# Side-chain choices for a minibinder against an Erysipelothrix protein

The chemical problem at this site was how to cover greasy side chains while accommodating the charges and backbone groups that lay among them. The target was the integron-associated effector binding protein domain-containing protein from Erysipelothrix, and the binder was a helical miniprotein of 94 residues.

The target sequence: MAYKIEKLSLDKMWLATMEITVPDYSRNLYLKAIDSLRNELIRLNVELTEPEYNYTVAYDSEDRIELVDVKLFIAVKEPIEDLGPIKFVQEKPDELIRIVADSFVDVHTGIAEWMHEHDYVADGDMRRVVDAQQEYVFDCPYKRADD

The starting binder: PVDPNIARAAGHLIKFLGGPSKESGKEAIKEIRKIEKKEKDPKHREVILLMVKVIEAVIKFGKDEIAFKIKNDILIEAGDGILSDETTDYLRRQ

Predicted structure:
């Protein structure tokens, strides 16, 4: 059981985003979906950031079976007009931790322990960095607990 | 051998994809949801509901859009070992 945390800062960025539904939290399905959206953006002549920054955010599904609603995010240099299912949104600058862990349980445990130890709280959605080399890589925005 | 509920739901999906419209899509979703409610196997129910998501994407954005492509790929992957080879091959050609 292990996790490793490091801090990172991200500047203001534009992201292409799209909603999908998957049967579980499978990294493989998320990665395939990210790759498909990535290729579509290239076909549309949308320039990706260098280095690339791609992630998913999972939400609870309204259905009563274990389907997961997921939002795909791909950082882009400049947006275009929203096009069908593809939307472009701007994120403000963020302070985040990146956690690399052996399991989902270790991700949640590591974030909770780190946040408590440093008097931080989460400041946004957990971002699963699905195209990282390791299985469980998440970026979590944080802020000070006392505002 | 393919589960009868999977085969019936796939039949409605394939019929819709062969002649998509808002009206035929709503009818297909209605029939597929009836089948889903009768299905006891959770994995089979998930696959049947993913068929609904494919139809919804086509109704909303059209068959030649990235939403259909991604959701169709998800259905194919989740349906491995559940969908018939014939259904899988048909979906891949779409």
């Amino acid at each position: 059981m292990a996790y490793k945390i490091e801090k990172l800062s991200l500047d203001k960025m534009w992201l292409a985003t799209m909603e999908i539904t998957v049967p579980d939290y499978s990294r493989n399905l998320y990665l395939k979906a990210i790759d498909s959206l990535r290729n579509e953006l290239i076909r549309l002549n949308v320039e990706l950031t260098e280095p690339e920054y791609n992630y998913t955010v999972a939400y609870d599904s309204e259905d009563r079976i274990e389907l997961v609603d997921v939002k795909l995010f791909i950082a882009v240099k400049e947006p275009i007009e929203d096009l069908g299912p593809i939307k472009f949104v701007q994120e403000k600058p963020d302070e985040l931790i990146r956690i690399v862990a052996d399991s989902f349980v270790d991700v949640h445990t590591g974030i909770a322990e780190w946040m408590h130890e440093h008097d931080y709280v989460a400041d946004g959605d957990m971002r699963r960095v699905v195209d990282a080399q390791q299985e469980y890589v998440f970026d979590c925005p944080y802020k000070r607990a006392d505002d | 051998p393919v589960d009868p509920n999977i085969a019936r739901a796939a039949g409605h999906l394939i019929k819709f994809l062969g002649g998509p419209s808002k009206e035929s899509g709503k009818e297909a979703i209605k029939e597929i949801r009836k089948i889903e409610k009768k299905e006891k196997d959770p994995k089979h129910r998930e696959v049947i509901l993913l068929m609904v998501k494919v139809i919804e994407a086509v109704i909303k954005f059209g068959k030649d859009e990235i939403a259909f492509k991604i959701k169709n790929d998800i259905l194919i992957e989740a349906g491995d070992g559940i969908l018939s080879d014939e259904t899988t091959d048909y979906l891949r050609r779409q």

All structures and outcomes here were computed, and no affinity was measured.

In the starting model, the binder's helix 4 lay across target strand residues Met18, Ile20 and Val22, and helical residues from Asn28 to Glu40. Binder helix 3 met the target's Thr21 and its loops at Pro23, Leu67, Gly84 and Pro85. Each design added mutations to the best design so far and was compared with it.

1. I66L/E77Q changed binder helix 4, where Ile66 sat against target Met18, Ser36, Glu40 and Ile86. Binder Glu77 hydrogen-bonded to target Asn28, touched Leu29 and formed a salt bridge with Lys32. With these mutations, binding was expected to decrease relative to the start. The binder could not be placed reliably on the target, so no contacts explained the result.

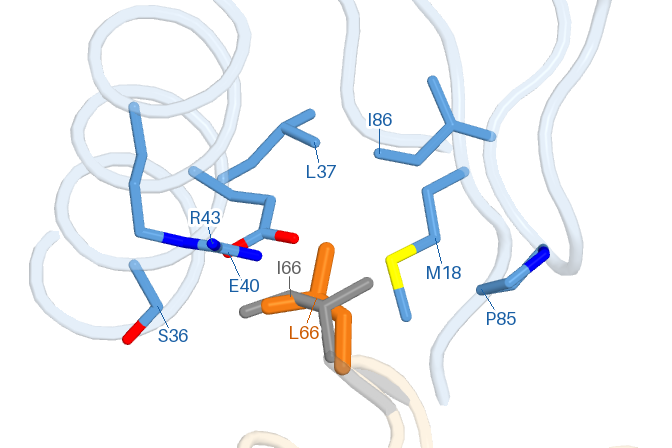
Binder mutation I66L, with the old side chain gray, the new one orange, and target residues including Met18, Ser36, Glu40 and Ile86 blue. Each close-up shows one of several predicted models, with close polar atoms joined by dashes; some don't hold up in repeat predictions, and the text doesn't count them.

2. E36H/K71Q replaced Glu36 in binder helix 2, which had no consistent target contact, and Lys71 in helix 4, which grazed target Glu19 and Ile20. The pair appeared highly beneficial to predicted binding and was carried forward. His36 hydrogen-bonded to target Glu66, while Gln71 rested on target Thr21 and hydrogen-bonded to its backbone. Turning largely idle charges into hydrogen-bond donors plausibly helped, although the two contributions could not be separated.

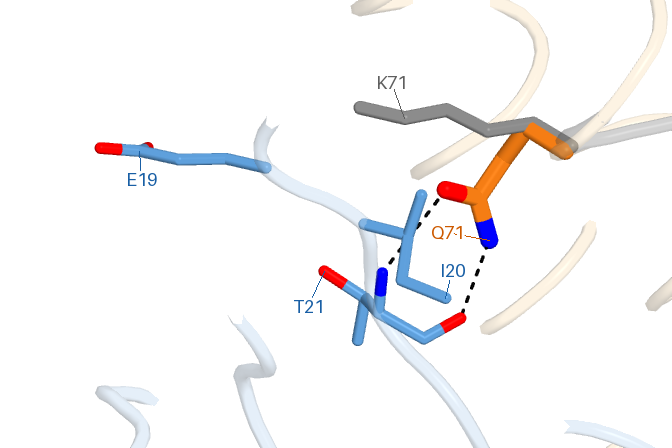
K71Q beside target Glu19, Ile20 and Thr21.

3. L49H/I66K altered Leu49 in helix 3, which touched target Asp63, Glu66 and Leu67, and Ile66, whose target contacts now included Pro85. These mutations likely made a much looser binder, according to the prediction. His49 hydrogen-bonded to target Glu66, and Lys66 formed a salt bridge with target Glu40 but lost Ser36, Pro85 and Ile86. The new polar bonds perhaps failed to repay the lost packing and the cost of a charge beside target Met18.

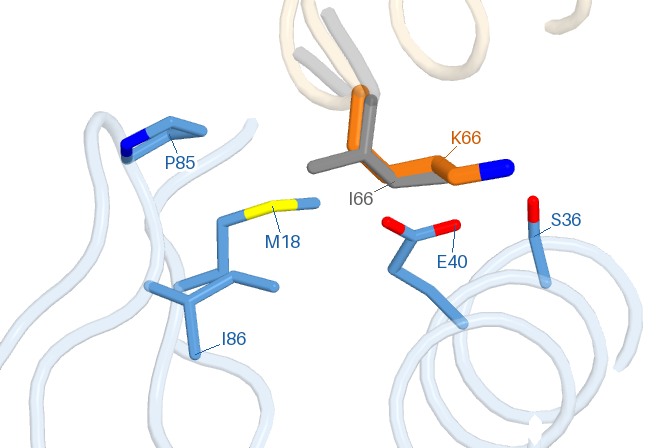
I66K with target Met18, Ser36, Glu40, Pro85 and Ile86.

4. I66V/E77G shortened Ile66, beside target Met18 and Ile86, and removed the Glu77 side chain that met target Leu29 and Lys32. The computed outcome was a loss of binding. Val66 no longer reached target Ser36 or Pro85, and Gly77 made no lasting contact. Thinner packing, the missing salt bridge and glycine's tendency to loosen helices could each have contributed.

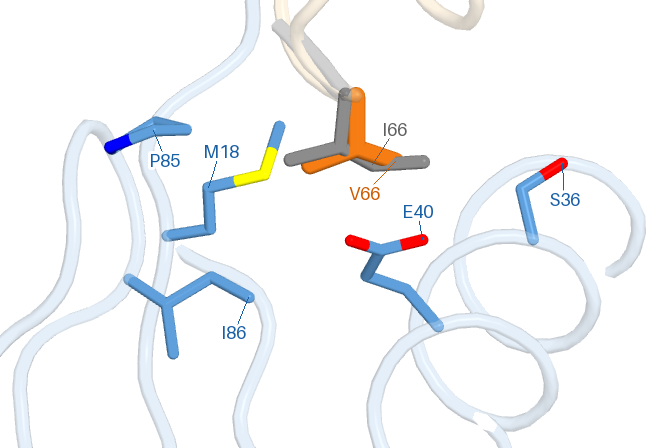
I66V among target Met18, Ser36, Glu40, Pro85 and Ile86.

5. L49Q/E65S replaced Leu49, against target Asp63, Glu66 and Leu67, and the binder loop residue Glu65, which brushed target Pro85. Binding was expected to increase over the best design so far, and both mutations were kept. Gln49 retained only target Leu67, Ser65 had no steady partner, and binder Lys53 lost a salt bridge with target Asp63. These contacts did not explain the gain, though a polar amide may have suited that acidic loop better than leucine.

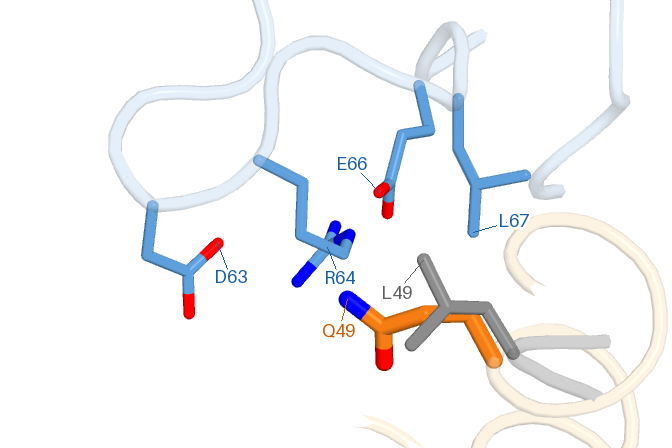
L49Q beside target Asp63, Arg64, Glu66 and Leu67.

6. K53H/F61Q changed helix 3. Lys53 lay against target Thr21 and Leu67, near the like charge of Arg64, while Phe61 covered target Gly84 and Pro85. The pair appeared severely detrimental to predicted binding. No trustworthy bound arrangement emerged, so any cost of removing the aromatic ring or lysine's long chain remained conjecture.

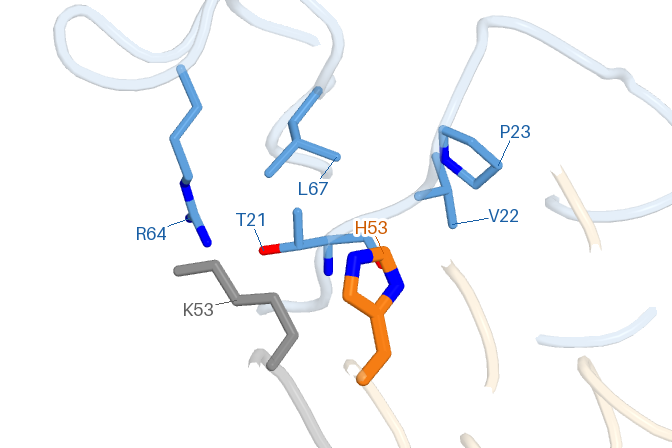
K53H near target Thr21, Arg64 and Leu67.

7. F61V/Q71S shrank Phe61, over target Gly84 and Pro85, and Gln71, bonded to the backbone of target Thr21. By the prediction, this likely made the binder far looser. Val61 touched only Pro85, and Ser71 made no regular contact with the target. Both side chains were probably too short for their predecessors' jobs, but either might have dominated the loss.

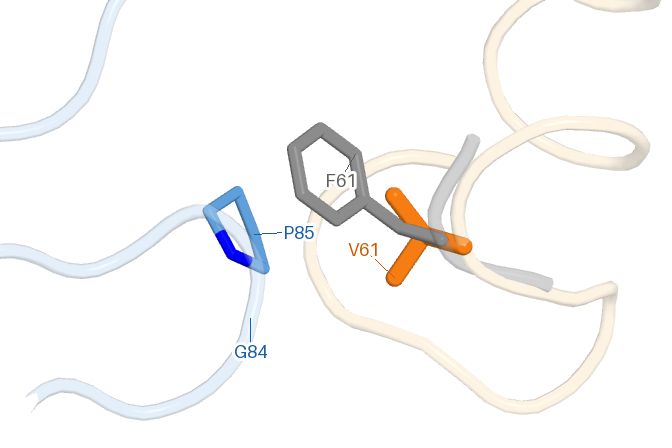
F61V beside target Gly84 and Pro85.

8. K53T/I74W replaced Lys53, on target Thr21 and Leu67, and Ile74 in helix 4, on target Ile20 and Val22. The modelled outcome was a loss of binding. Thr53 hydrogen-bonded to the backbone of target Thr21, and Trp74 spread onto target Pro23, Leu29 and Tyr30, bonding to the Pro23 backbone. However, binder positions 50 and 53 lost target Leu67, Gln71 lost its packing against target Thr21, and Glu77 lost its bond to target Asn28. The new contacts seemed to come at the expense of existing ones.

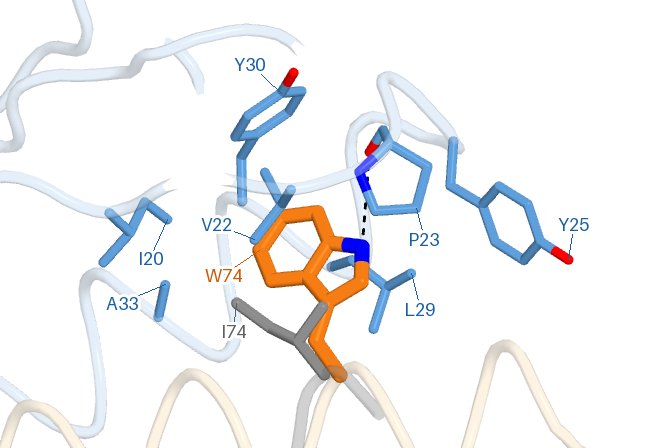
I74W among target Ile20, Val22, Pro23, Leu29 and Tyr30.

9. F61Y/E77D added a hydroxyl to the ring covering target Gly84 and Pro85, and shortened the acid meeting target Asn28, Leu29 and Lys32. Binding was expected to stay level, and the best design so far stood. Tyr61 kept the loop contacts, while Asp77 held Leu29 and the Lys32 salt bridge but lost Asn28. Preserving the ring and the charge apparently sufficed.

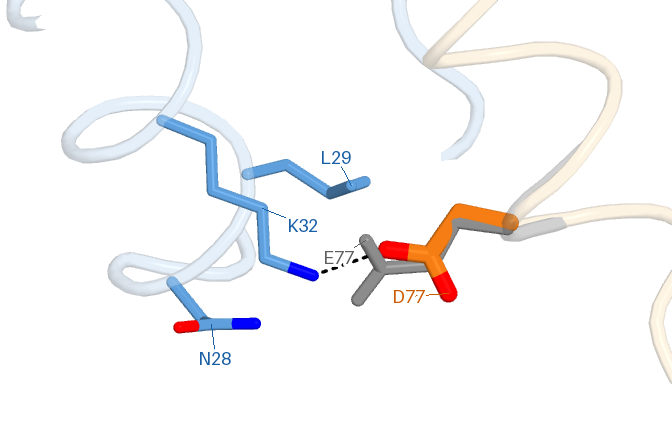
E77D facing target Asn28, Leu29 and Lys32.

10. I70V/E77K trimmed Ile70 in helix 4, which met target Met18, Ala33 and Ser36, and reversed the charge paired with target Lys32. The combination appeared detrimental to computed binding. Val70 lost Ser36, and Lys77 kept only target Leu29. Lysine could not pair with another lysine, and valine filled less space, so either change might have been responsible.

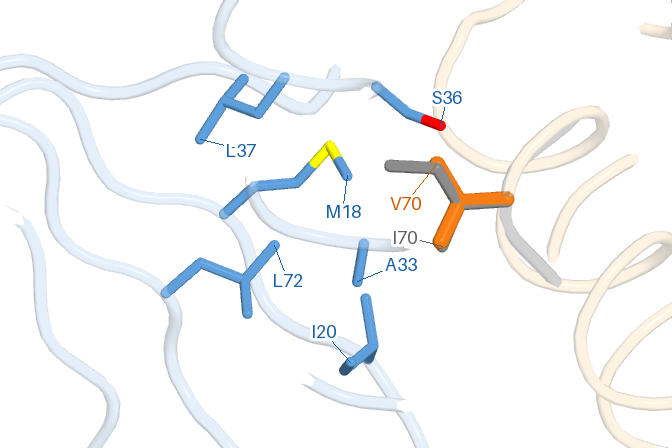
I70V near target Met18, Ile20, Ala33 and Ser36.

11. A67W/I74S enlarged Ala67 in helix 4, next to target Pro85, and put serine where Ile74 covered target Ile20 and Val22. This was predicted to make a much looser binder. Trp67 added target Met18 and a hydrogen bond to the Glu19 backbone, but Ser74 only skimmed the surface. Lost hydrophobic cover may have outweighed those additions, or the tryptophan may itself have fitted poorly.

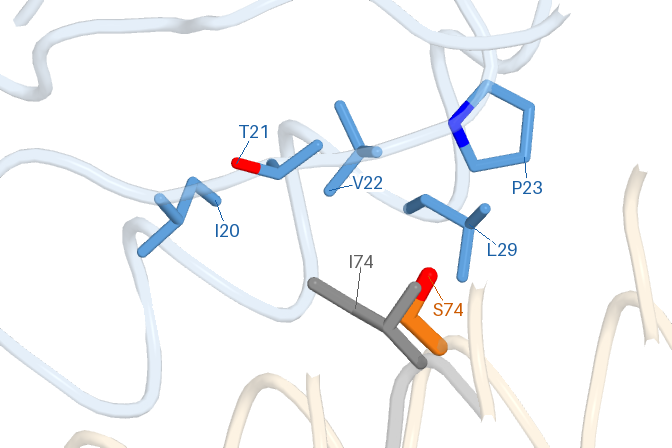
I74S with target Ile20, Thr21, Val22, Pro23 and Leu29.

12. E46W/K53Y put aromatic rings into helix 3, where Glu46 touched target Glu66 and Leu67, and Lys53 touched target Thr21 and Leu67. The predicted outcome was a large loss of binding. Trp46 traded the old partners for target Pro23, while Tyr53 kept lysine's contacts and hydrogen-bonded to target Arg64. Binder Gln71 lost its packing against Thr21, suggesting that the added bulk disturbed the fit.

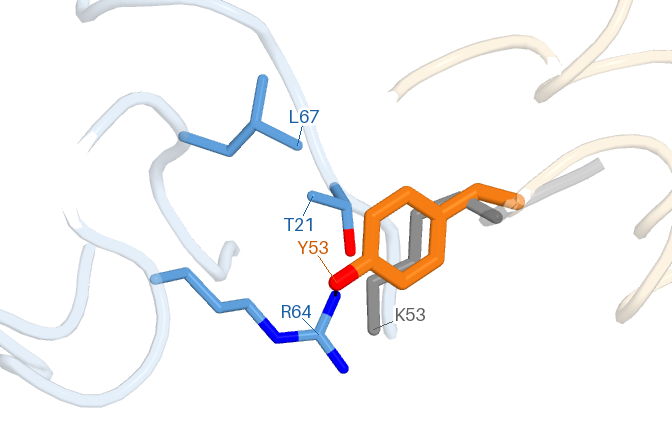
K53Y beside target Thr21, Arg64 and Leu67.

13. I66Y/E77G enlarged Ile66, among target Met18, Ser36, Glu40 and Ile86, and removed the acid serving target Asn28, Leu29 and Lys32. Binding was expected to decrease sharply. Tyr66 hydrogen-bonded to target Ser36 and the Leu37 backbone but left Ile86, Gly77 held nothing, and binder Ile70 lost Ser36. The drop exceeded that of I66V/E77G, hinting that tyrosine fitted worse than valine, although those designs had different parents.

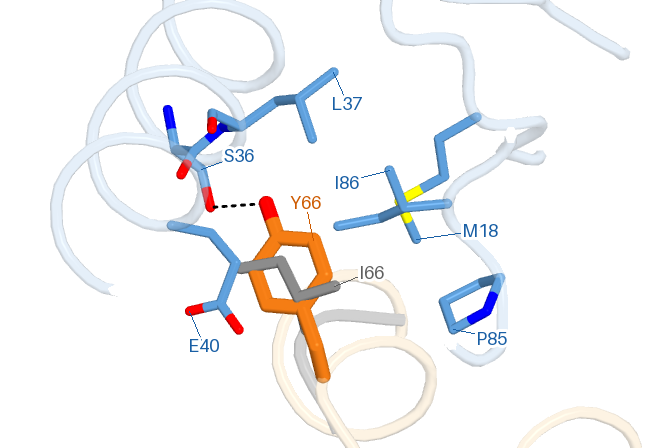
I66Y among target Met18, Ser36, Leu37, Glu40 and Ile86.

14. S21D/E77D changed Ser21, a binder loop residue with no stable target contact, and Glu77, which engaged target Asn28, Leu29 and Lys32. The pair appeared inconsequential for predicted binding and was not kept. Asp21 found no partner, and Asp77 again preserved the salt bridge without the Asn28 bond, suggesting that this hydrogen bond was dispensable.

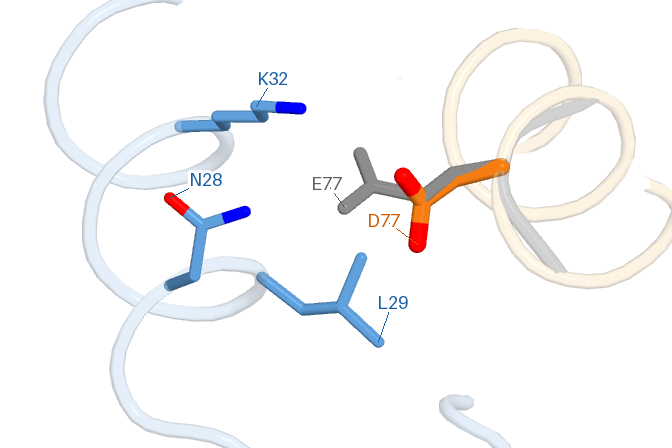
E77D alongside target Asn28, Leu29 and Lys32.

15. I74T/E77D combined that same shortening opposite target Lys32 with replacement of Ile74, on target Ile20 and Val22. The computed outcome was a loss of binding. Thr74 retained only Val22, while Asp77 behaved as before. Because both earlier designs containing E77D had stayed level, the smaller, more polar threonine was the likelier cause.

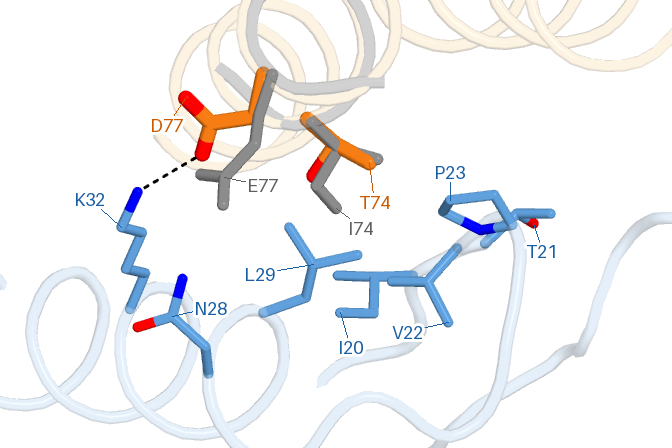
I74T/E77D with target Ile20, Val22, Asn28, Leu29 and Lys32.

The best design overall carried E36H/L49Q/E65S/K71Q. Its interface was modelled with confidence, and it was predicted to bind far better than the start.

Its sequence: PVDPNIARAAGHLIKFLGGPSKESGKEAIKEIRKIHKKEKDPKHREVIQLMVKVIEAVIKFGKDSIAFKIQNDILIEAGDGILSDETTDYLRRQ

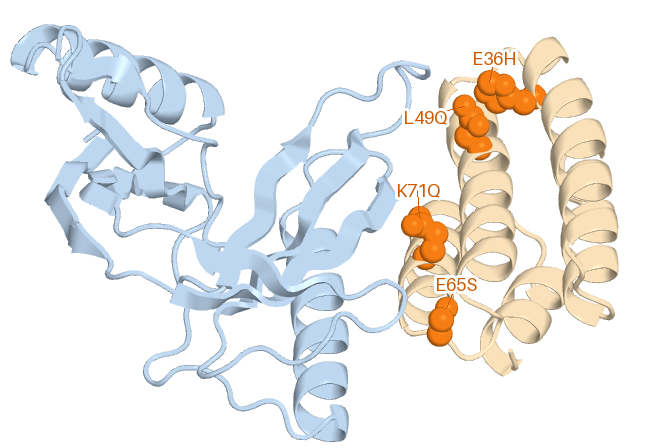
The whole final complex, with the target pale blue, the binder pale orange, and the E36H/L49Q/E65S/K71Q side chains as orange spheres.

So what did this target want? With the caution that mutations always came in pairs, the predictions favored isoleucines at binder positions 66, 70 and 74, covering target Met18, Ile20, Val22 and Ile86. They favored an aromatic ring at 61 over target Gly84 and Pro85, either acid at 77 opposite target Lys32, and lysine at 53 along target Thr21 and Leu67. Among the other polar positions, they preferred His36 together with Gln71, bonding to target Glu66 and the Thr21 backbone, and neutral Gln49 together with Ser65.

They disfavored designs that shrank the isoleucines or made them polar, removed the ring at 61 or the negative charge at 77, or introduced large aromatics at 46, 53, 66, 67 or 74. Extra hydrogen bonds did not rescue designs that gave up established packing.